Engineer: The target is a SUI1 domain-containing protein from a Halobacteriovoraceae bacterium: MPKINKKEEPNIIWSDEEGFDPKKNKQKKKKPNQQIIPAEITLEIKREKKGRGGKEVCVISAFPSGHDYFKDLTKKLKRLCGTGGTFKGDCIEIQGDQREKMQEFLKNLGFGVKFTGG

The starting antibody Fv is: VH: QVQLVESGGGVVQPGRSLRLSCAASGFTFSDYAMHWVRQAPGKGLEWVAIIWYDGSKKYYADSVKGRFTISRDNSKNTLHLQMNSLRAEDTAIYYCARTGPDGKGYGLSDGMGVWGQGTTVTVSS VL: QSVLTQPPSVSEAPRQRVTISCSGSSSIDIYTLVNWYQQFPGKAPKLLIYYNSRRPSGVSDRFSGSKSGTSASLAISGLQSEDEAYYYCAANDSFQMKQVFGGGTKLTVL

Backbone model:
Amino acid sequence: MPKINKKEEPNIIWSDEEGFDPKKNKQKKKKPNQQIIPAEITLEIKREKKGRGGKEVCVISAFPSGHDYFKDLTKKLKRLCGTGGTFKGDCIEIQGDQREKMQEFLKNLGFGVKFTGG
Amino acid sequence: QVQLVESGGGVVQPGRSLRLSCAASGFTFSDYAMHWVRQAPGKGLEWVAIIWYDGSKKYYADSVKGRFTISRDNSKNTLHLQMNSLRAEDTAIYYCARTGPDGKGYGLSDGMGVWGQGTTVTVSS
Amino acid sequence: QSVLTQPPSVSEAPRQRVTISCSGSSSIDIYTLVNWYQQFPGKAPKLLIYYNSRRPSGVSDRFSGSKSGTSASLAISGLQSEDEAYYYCAANDSFQMKQVFGGGTKLTVL
């Protein structure tokens, strides 16, 4: 069952790793695949129009970056919706106006889901 | 006081039916998915079924699929398990359980934070 | 049906630390959230650990959970006679909406 829209802070705590060359390496090390707890994440889904043709895409965001979970979730969402999509690291793009179908699926996984852009 | 109380257990012959009920109090029942879990004498826990907060989705363990039906009445704060075609291996204590640890209404991944004390079903010839 | 494997029993002396394992290569993966339940004889189970490592309010910090690879562990430190109980892990596949319990582990405090 999906949560009622109460915000939950992500449970994921990770520490920064030190760089061995501080002036060269400002990039944080990528975290290993940390546990994702859907109940603590409220995903945002926004409908956008892309390109001169005005094709609609749904953009899913507000999840922690650097987790294979969301790359794999992109594959499941593409299969669910029967459409194309791209994992961009900090967001997921799914072609078409798929917001309600994806909301149902994501809530069944335990995520909070909020439509934005209104 | 958050509370779940099961009833409807008893002794029945194989092939017969029983209907279990679970009365919920002390929380907003319609916010939570609910489970049935059973435990055969001297054995471990076995998950039986889940029903979504609004009754819209129901899922069953393979061992009971087609024979058992989970249902809920949110106006009466009750959960039910209709058990048809009972078999000896269905003999168990049946618990109802609410999702979420501390009153949160989550899906399967949230664990079962509130349990009743169980009702006993014995299927014997 | 997928099975989570737990040792049937573990034992340890008072004030020591014990771990209870829960493994299932097809049942525990990167997406899995493992819960742990404590059950005293004749009583209903009680949620002890959820989301792999979280404790509900009222559960002592002597209990801790972790997950690595295809297995999860419950650790109990500072063992007390009152910890003698059965412990069950549970995992779910939220994509298929099924839950599986381990077979349970009886903890004896020597």

How does it sit?

Analyst: Every structure and outcome here is computed, and no affinity is measured. H: and L: mark the heavy and light chains, each numbered sequentially; unprefixed residues are the target's.

The light chain's CDR loops cover the stretch from Gln35 to Glu40, plus helical Tyr69, Phe105 and Leu109. The heavy chain reaches Glu104, Asn108, Ala39 and the N-terminus.

Engineer: The first trial pairs H:A33M with L:S94R. What happens?

Analyst: H:Ala33 has no steady contact, while L:Ser94 rests against Leu109. The pair ranks worse, and no reliable pose emerges. Either larger side chain might crowd the interface.

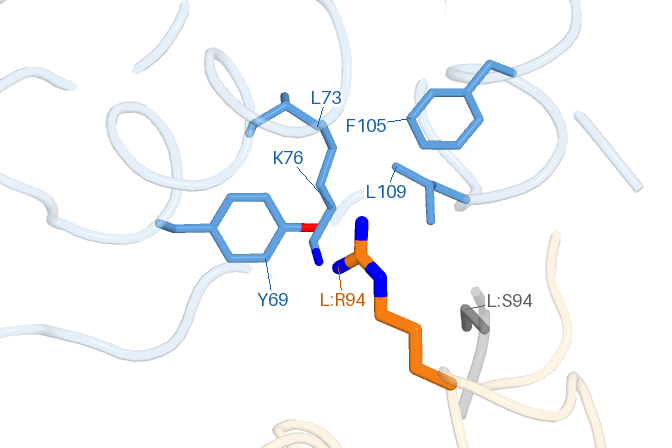
L:S94R overlaid on the earlier pose near Lys76, Phe105 and Leu109, with the old side chain gray, the new one orange and target residues blue. Here and below, any dashes link polar atoms that lie close in one sampled model; some don't hold up in repeat predictions, and the text doesn't count them.

Engineer: And H:G107F, in CDR-H3?

Analyst: H:Gly107 makes no lasting contact. Predicted binding is reduced, and the placement becomes uncertain. The loop may need glycine's flexibility or lack room for a ring.

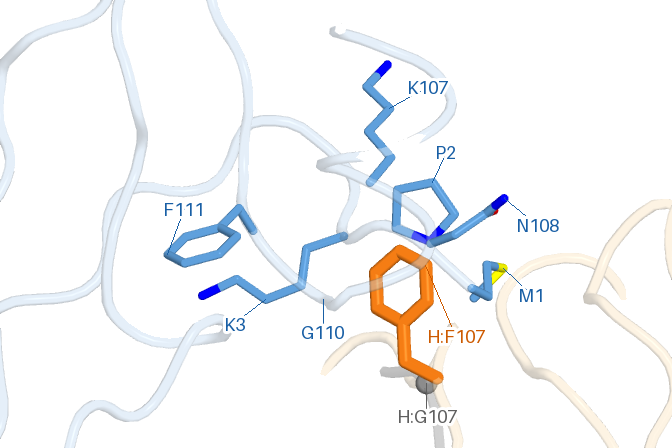
H:G107F overlaid on the earlier pose near Lys107, Asn108 and Phe111.

Engineer: What about H:W52Q with H:S109V?

Analyst: H:Trp52 in CDR-H2 lies against Asn108, and H:Ser109 in CDR-H3 grazes Leu109. This is a predicted gain, so it becomes the parent sequence, the base for further mutations. In a shifted pose, H:Val109 packs against Leu109, H:Gln52 only brushes Lys107 and Asn108, and H:Tyr53 leaves Pro2. Valine plausibly suits the hydrophobic leucine, though neither mutation is tested alone.

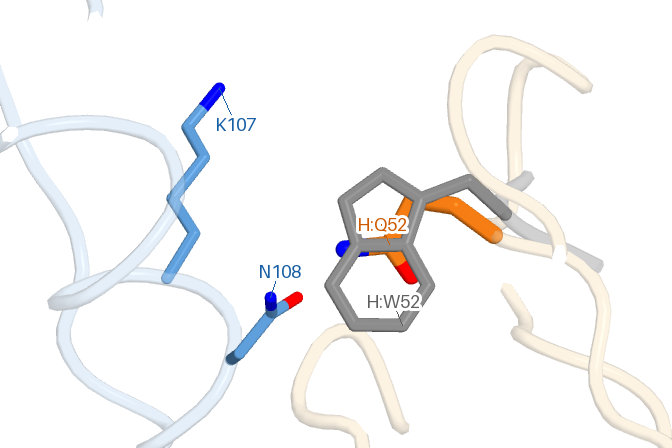
H:W52Q near Lys107 and Asn108, with the old binder overlaid on the new pose.

Engineer: How do H:D31N and H:Y53D fare together?

Analyst: H:Asp31 in CDR-H1 has no steady partner, and H:Tyr53 just skims Lys107. The pair is computed to be favorable and is carried forward. Neither new residue holds a contact, so the cause is unclear, although a pose shift brings L:Ser94 against Phe105.

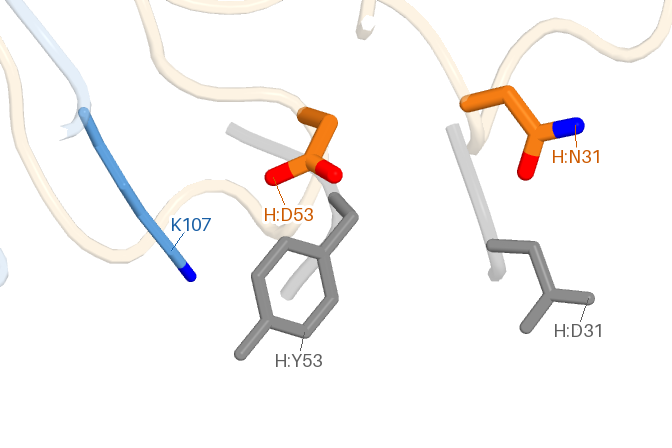
H:Y53D and H:D31N, shown with Lys107.

Engineer: What does L:R54Y do?

Analyst: L:Arg54 in CDR-L2 leans on Ile37 and forms a salt bridge with Glu40. The variant is expected to be a weaker binder. It docks differently, with tyrosine hardly reaching Gln35 and Ile37. Losing the charge pair probably removes an anchor.

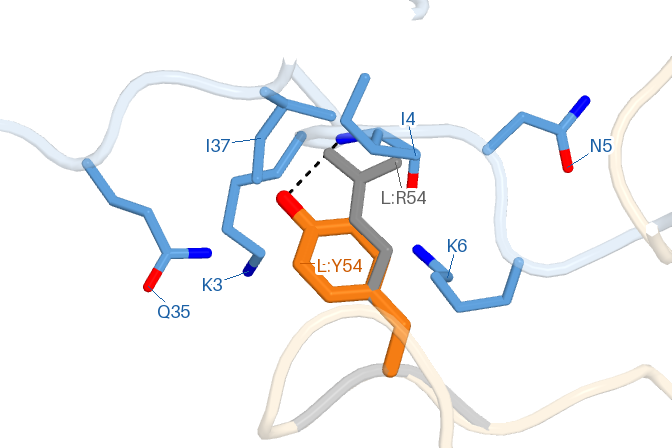
L:R54Y near Gln35 and Ile37, with the old binder overlaid on the new pose.

Engineer: And L:L33G combined with L:F95W?

Analyst: L:Leu33 lightly touches Gln35 through Pro38, while L:Phe95 in CDR-L3 sits against Lys76, Arg79, Leu80 and Phe105. The predicted loss is large, and no dependable pose remains. Glycine could loosen CDR-L1, or tryptophan could be too bulky; this trial cannot separate them.

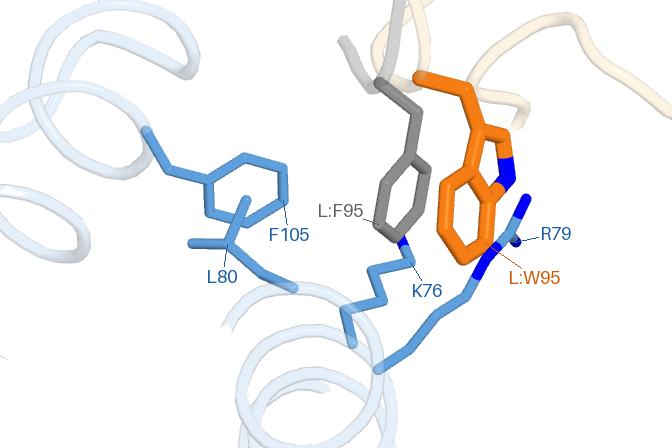
L:F95W overlaid on the earlier pose near Lys76, Arg79, Leu80 and Phe105.

Engineer: What follows from H:D102Y?

Analyst: H:Asp102 in CDR-H3 has no stable contact. Predicted binding is improved, and the mutation stays. Tyrosine merely grazes Ala39, but the pose adjusts. H:Tyr106 gains a backbone-to-backbone hydrogen bond with Lys107, L:Tyr31 bonds to the Leu73 backbone, and L:Ile30 replaces it in packing against Asp72. H:Tyr59 stops packing on Glu104, and L:Asp29 loses its salt bridge to Lys76. The benefit seems indirect.

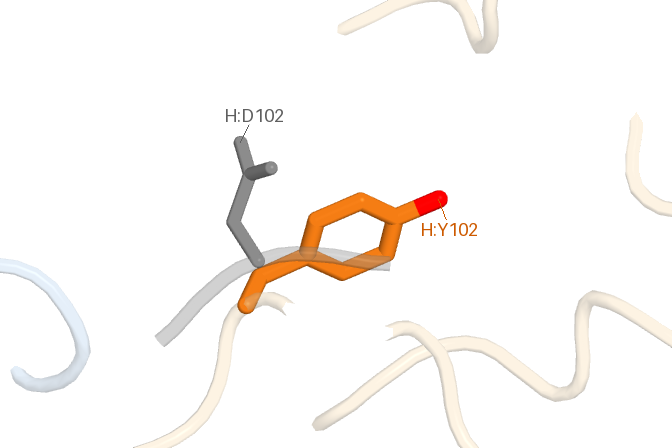
H:D102Y, with no target residue close enough to draw.

Engineer: How about L:Y51T with L:R55E?

Analyst: In CDR-L2, L:Tyr51 covers Ile37 and Ala39 and makes a backbone hydrogen bond with Gln35; L:Arg55 has no steady contact. The pair ranks far worse. Threonine keeps the bond but loses the packing, and glutamate finds no partner. As the pose shifts, L:Tyr31 lets go of Leu73 and Lys76, while L:Asp29 regains Lys76. The missing ring may matter, but so may the charge reversal.

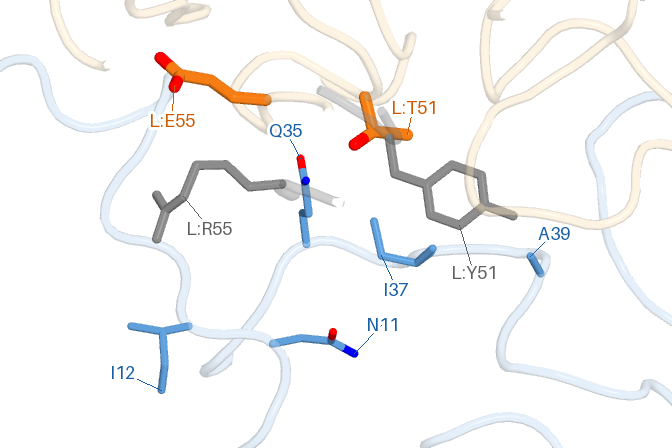
L:Y51T and L:R55E, shown with Gln35, Ile37 and Ala39.

Engineer: What happens with L:F95E?

Analyst: L:Phe95 now packs against Lys76 and Phe105. The variant is expected to be a stronger binder and becomes the parent sequence. Glutamate forms a salt bridge with Lys76, and a pose shift pairs H:Arg98 with Glu9. Matching the lysine's charge apparently outweighs the lost aromatic packing.

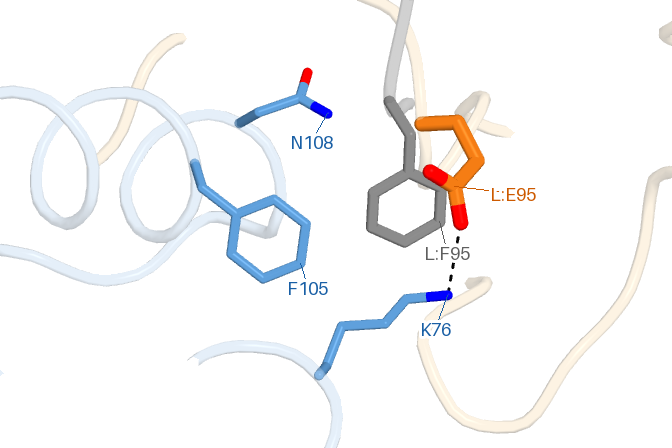
L:F95E, shown with Lys76, Phe105 and Asn108.

Engineer: And H:G100L?

Analyst: H:Gly100 in CDR-H3 has no regular contact. Predicted binding is essentially unchanged, so glycine stays. Leucine finds no partner either, and the shifted pose drops the Glu9 salt bridge, suggesting that bridge contributes little.

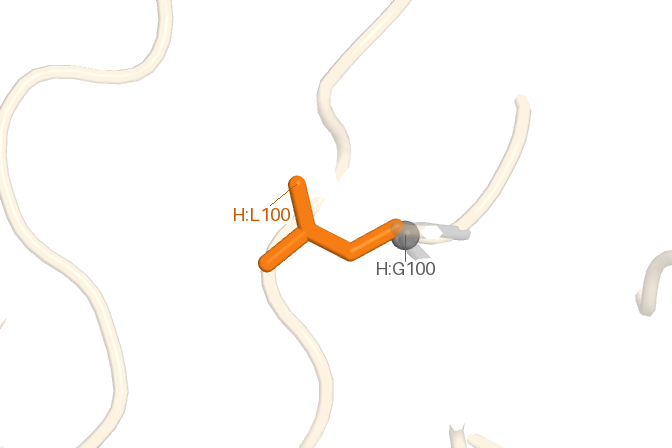
H:G100L with the old binder overlaid on the new pose and no target residue close enough to draw.

Engineer: What does L:Y51F do?

Analyst: It removes just the hydroxyl from the tyrosine lying over Ile37 and Ala39. That is computed to be strongly unfavorable. The antibody docks differently, putting phenylalanine against Glu100, Lys101 and Glu104. A ring alone appears insufficient, though the contacts do not explain the hydroxyl's importance.

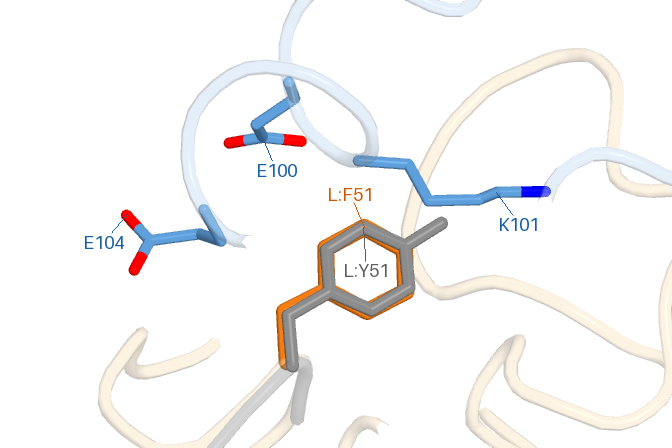
L:Y51F near Glu100, Lys101 and Glu104, with the old binder overlaid on the new pose.

Engineer: How does L:Y31R fare?

Analyst: L:Tyr31 in CDR-L1 nestles among Tyr69, Leu73, Lys76 and Leu109, hydrogen bonding to the backbone of Asp72 and Leu73. Predicted binding is sharply reduced, with no trustworthy pose. Arginine probably fits this partly hydrophobic site poorly and brings positive charge near Lys76.

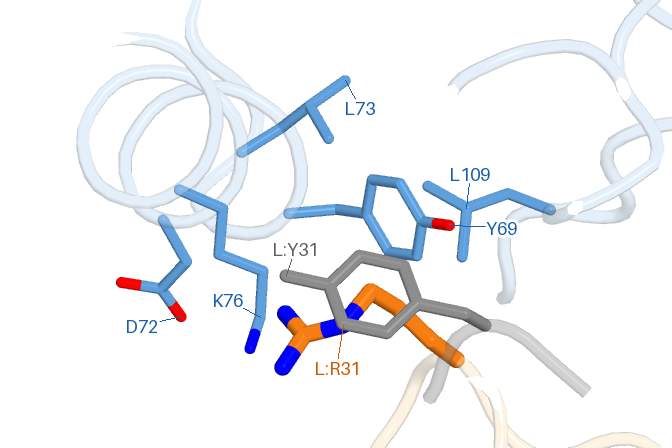
L:Y31R, shown with Tyr69, Asp72, Leu73, Lys76 and Leu109.

Engineer: What about H:G100K?

Analyst: Again the glycine has no contact to lose. The variant ranks about the same and is not kept. The new lysine has no steady partner. With a pose shift, H:Lys104 meets Glu40 and Ile41, H:Val109 meets Gly110, and the Glu9 bridge disappears. Position 100 seems tolerant because its side chain does not engage the target.

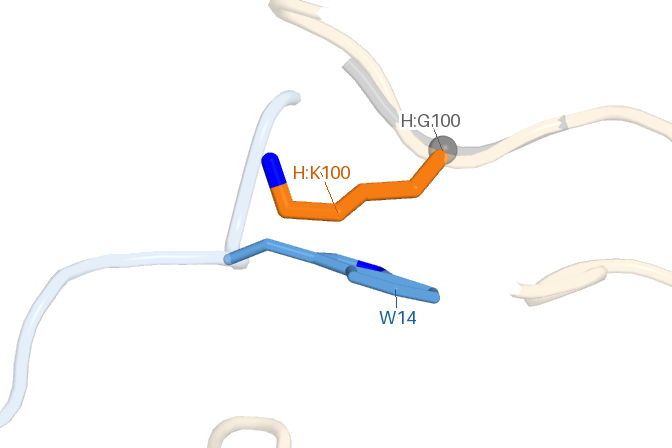
H:G100K near Trp14, with the old binder overlaid on the new pose.

Engineer: And L:M97Y?

Analyst: L:Met97 in CDR-L3 rests on Glu104 and Asn108. The result is a predicted gain, and the mutation is kept. Tyrosine retains both contacts and adds Phe105. As the pose shifts, H:Tyr59 packs against and hydrogen bonds to Asn108, and L:Ser94 contacts Leu109. The broad ring likely covers this helix face more fully.

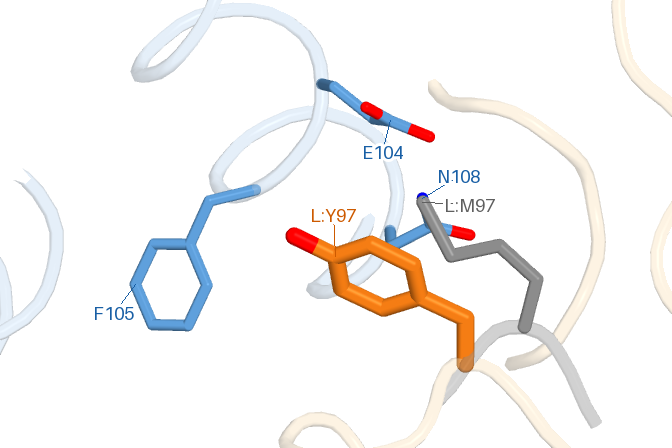
L:M97Y, shown with Glu104, Phe105 and Asn108.

Engineer: Which design is best overall?

Analyst: The one carrying H:D31N, H:W52Q, H:Y53D, H:D102Y, H:S109V, L:F95E and L:M97Y. It ranks far better than the start, with a confidently modelled interface: VH: QVQLVESGGGVVQPGRSLRLSCAASGFTFSNYAMHWVRQAPGKGLEWVAIIQDDGSKKYYADSVKGRFTISRDNSKNTLHLQMNSLRAEDTAIYYCARTGPYGKGYGLVDGMGVWGQGTTVTVSS VL: QSVLTQPPSVSEAPRQRVTISCSGSSSIDIYTLVNWYQQFPGKAPKLLIYYNSRRPSGVSDRFSGSKSGTSASLAISGLQSEDEAYYYCAANDSEQYKQVFGGGTKLTVL

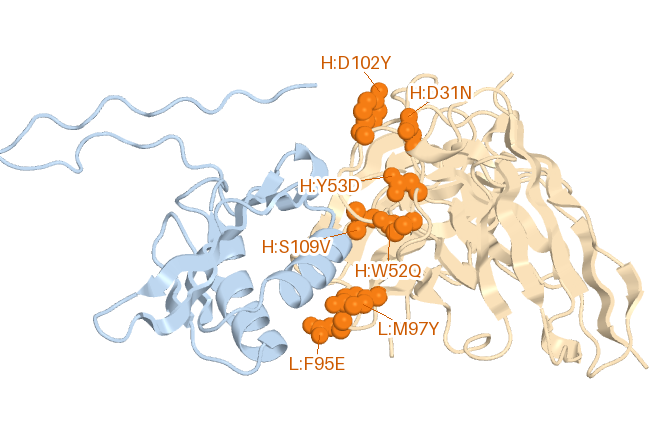
The final complex, with the target pale blue, the binder pale orange and side chains that differ from the start as orange spheres.

Engineer: So what does this target want?

Analyst: The predictions favor covering three neighboring patches. Around Tyr69 to Lys76, they favor L:Tyr31 for packing and backbone hydrogen bonds, and acidic L:Glu95 opposite the lysine. From Gln35 to Glu40, they favor L:Tyr51, hydroxyl included, and positive L:Arg54 opposite the glutamate. Along Glu104 to Leu109, they favor aromatic L:Tyr97, supported by hydrophobic H:Val109 and hydrogen bonds from H:Tyr59 and H:Tyr106. Tyrosine at H:102 appears to help indirectly.

They argue against replacing L:Tyr31, L:Tyr51 or L:Arg54, and against a ring at H:107. Less certainly, since these mutations come in pairs, they disfavor bulk at H:33, L:94 or L:95, glycine at L:33 and charge reversal at L:55.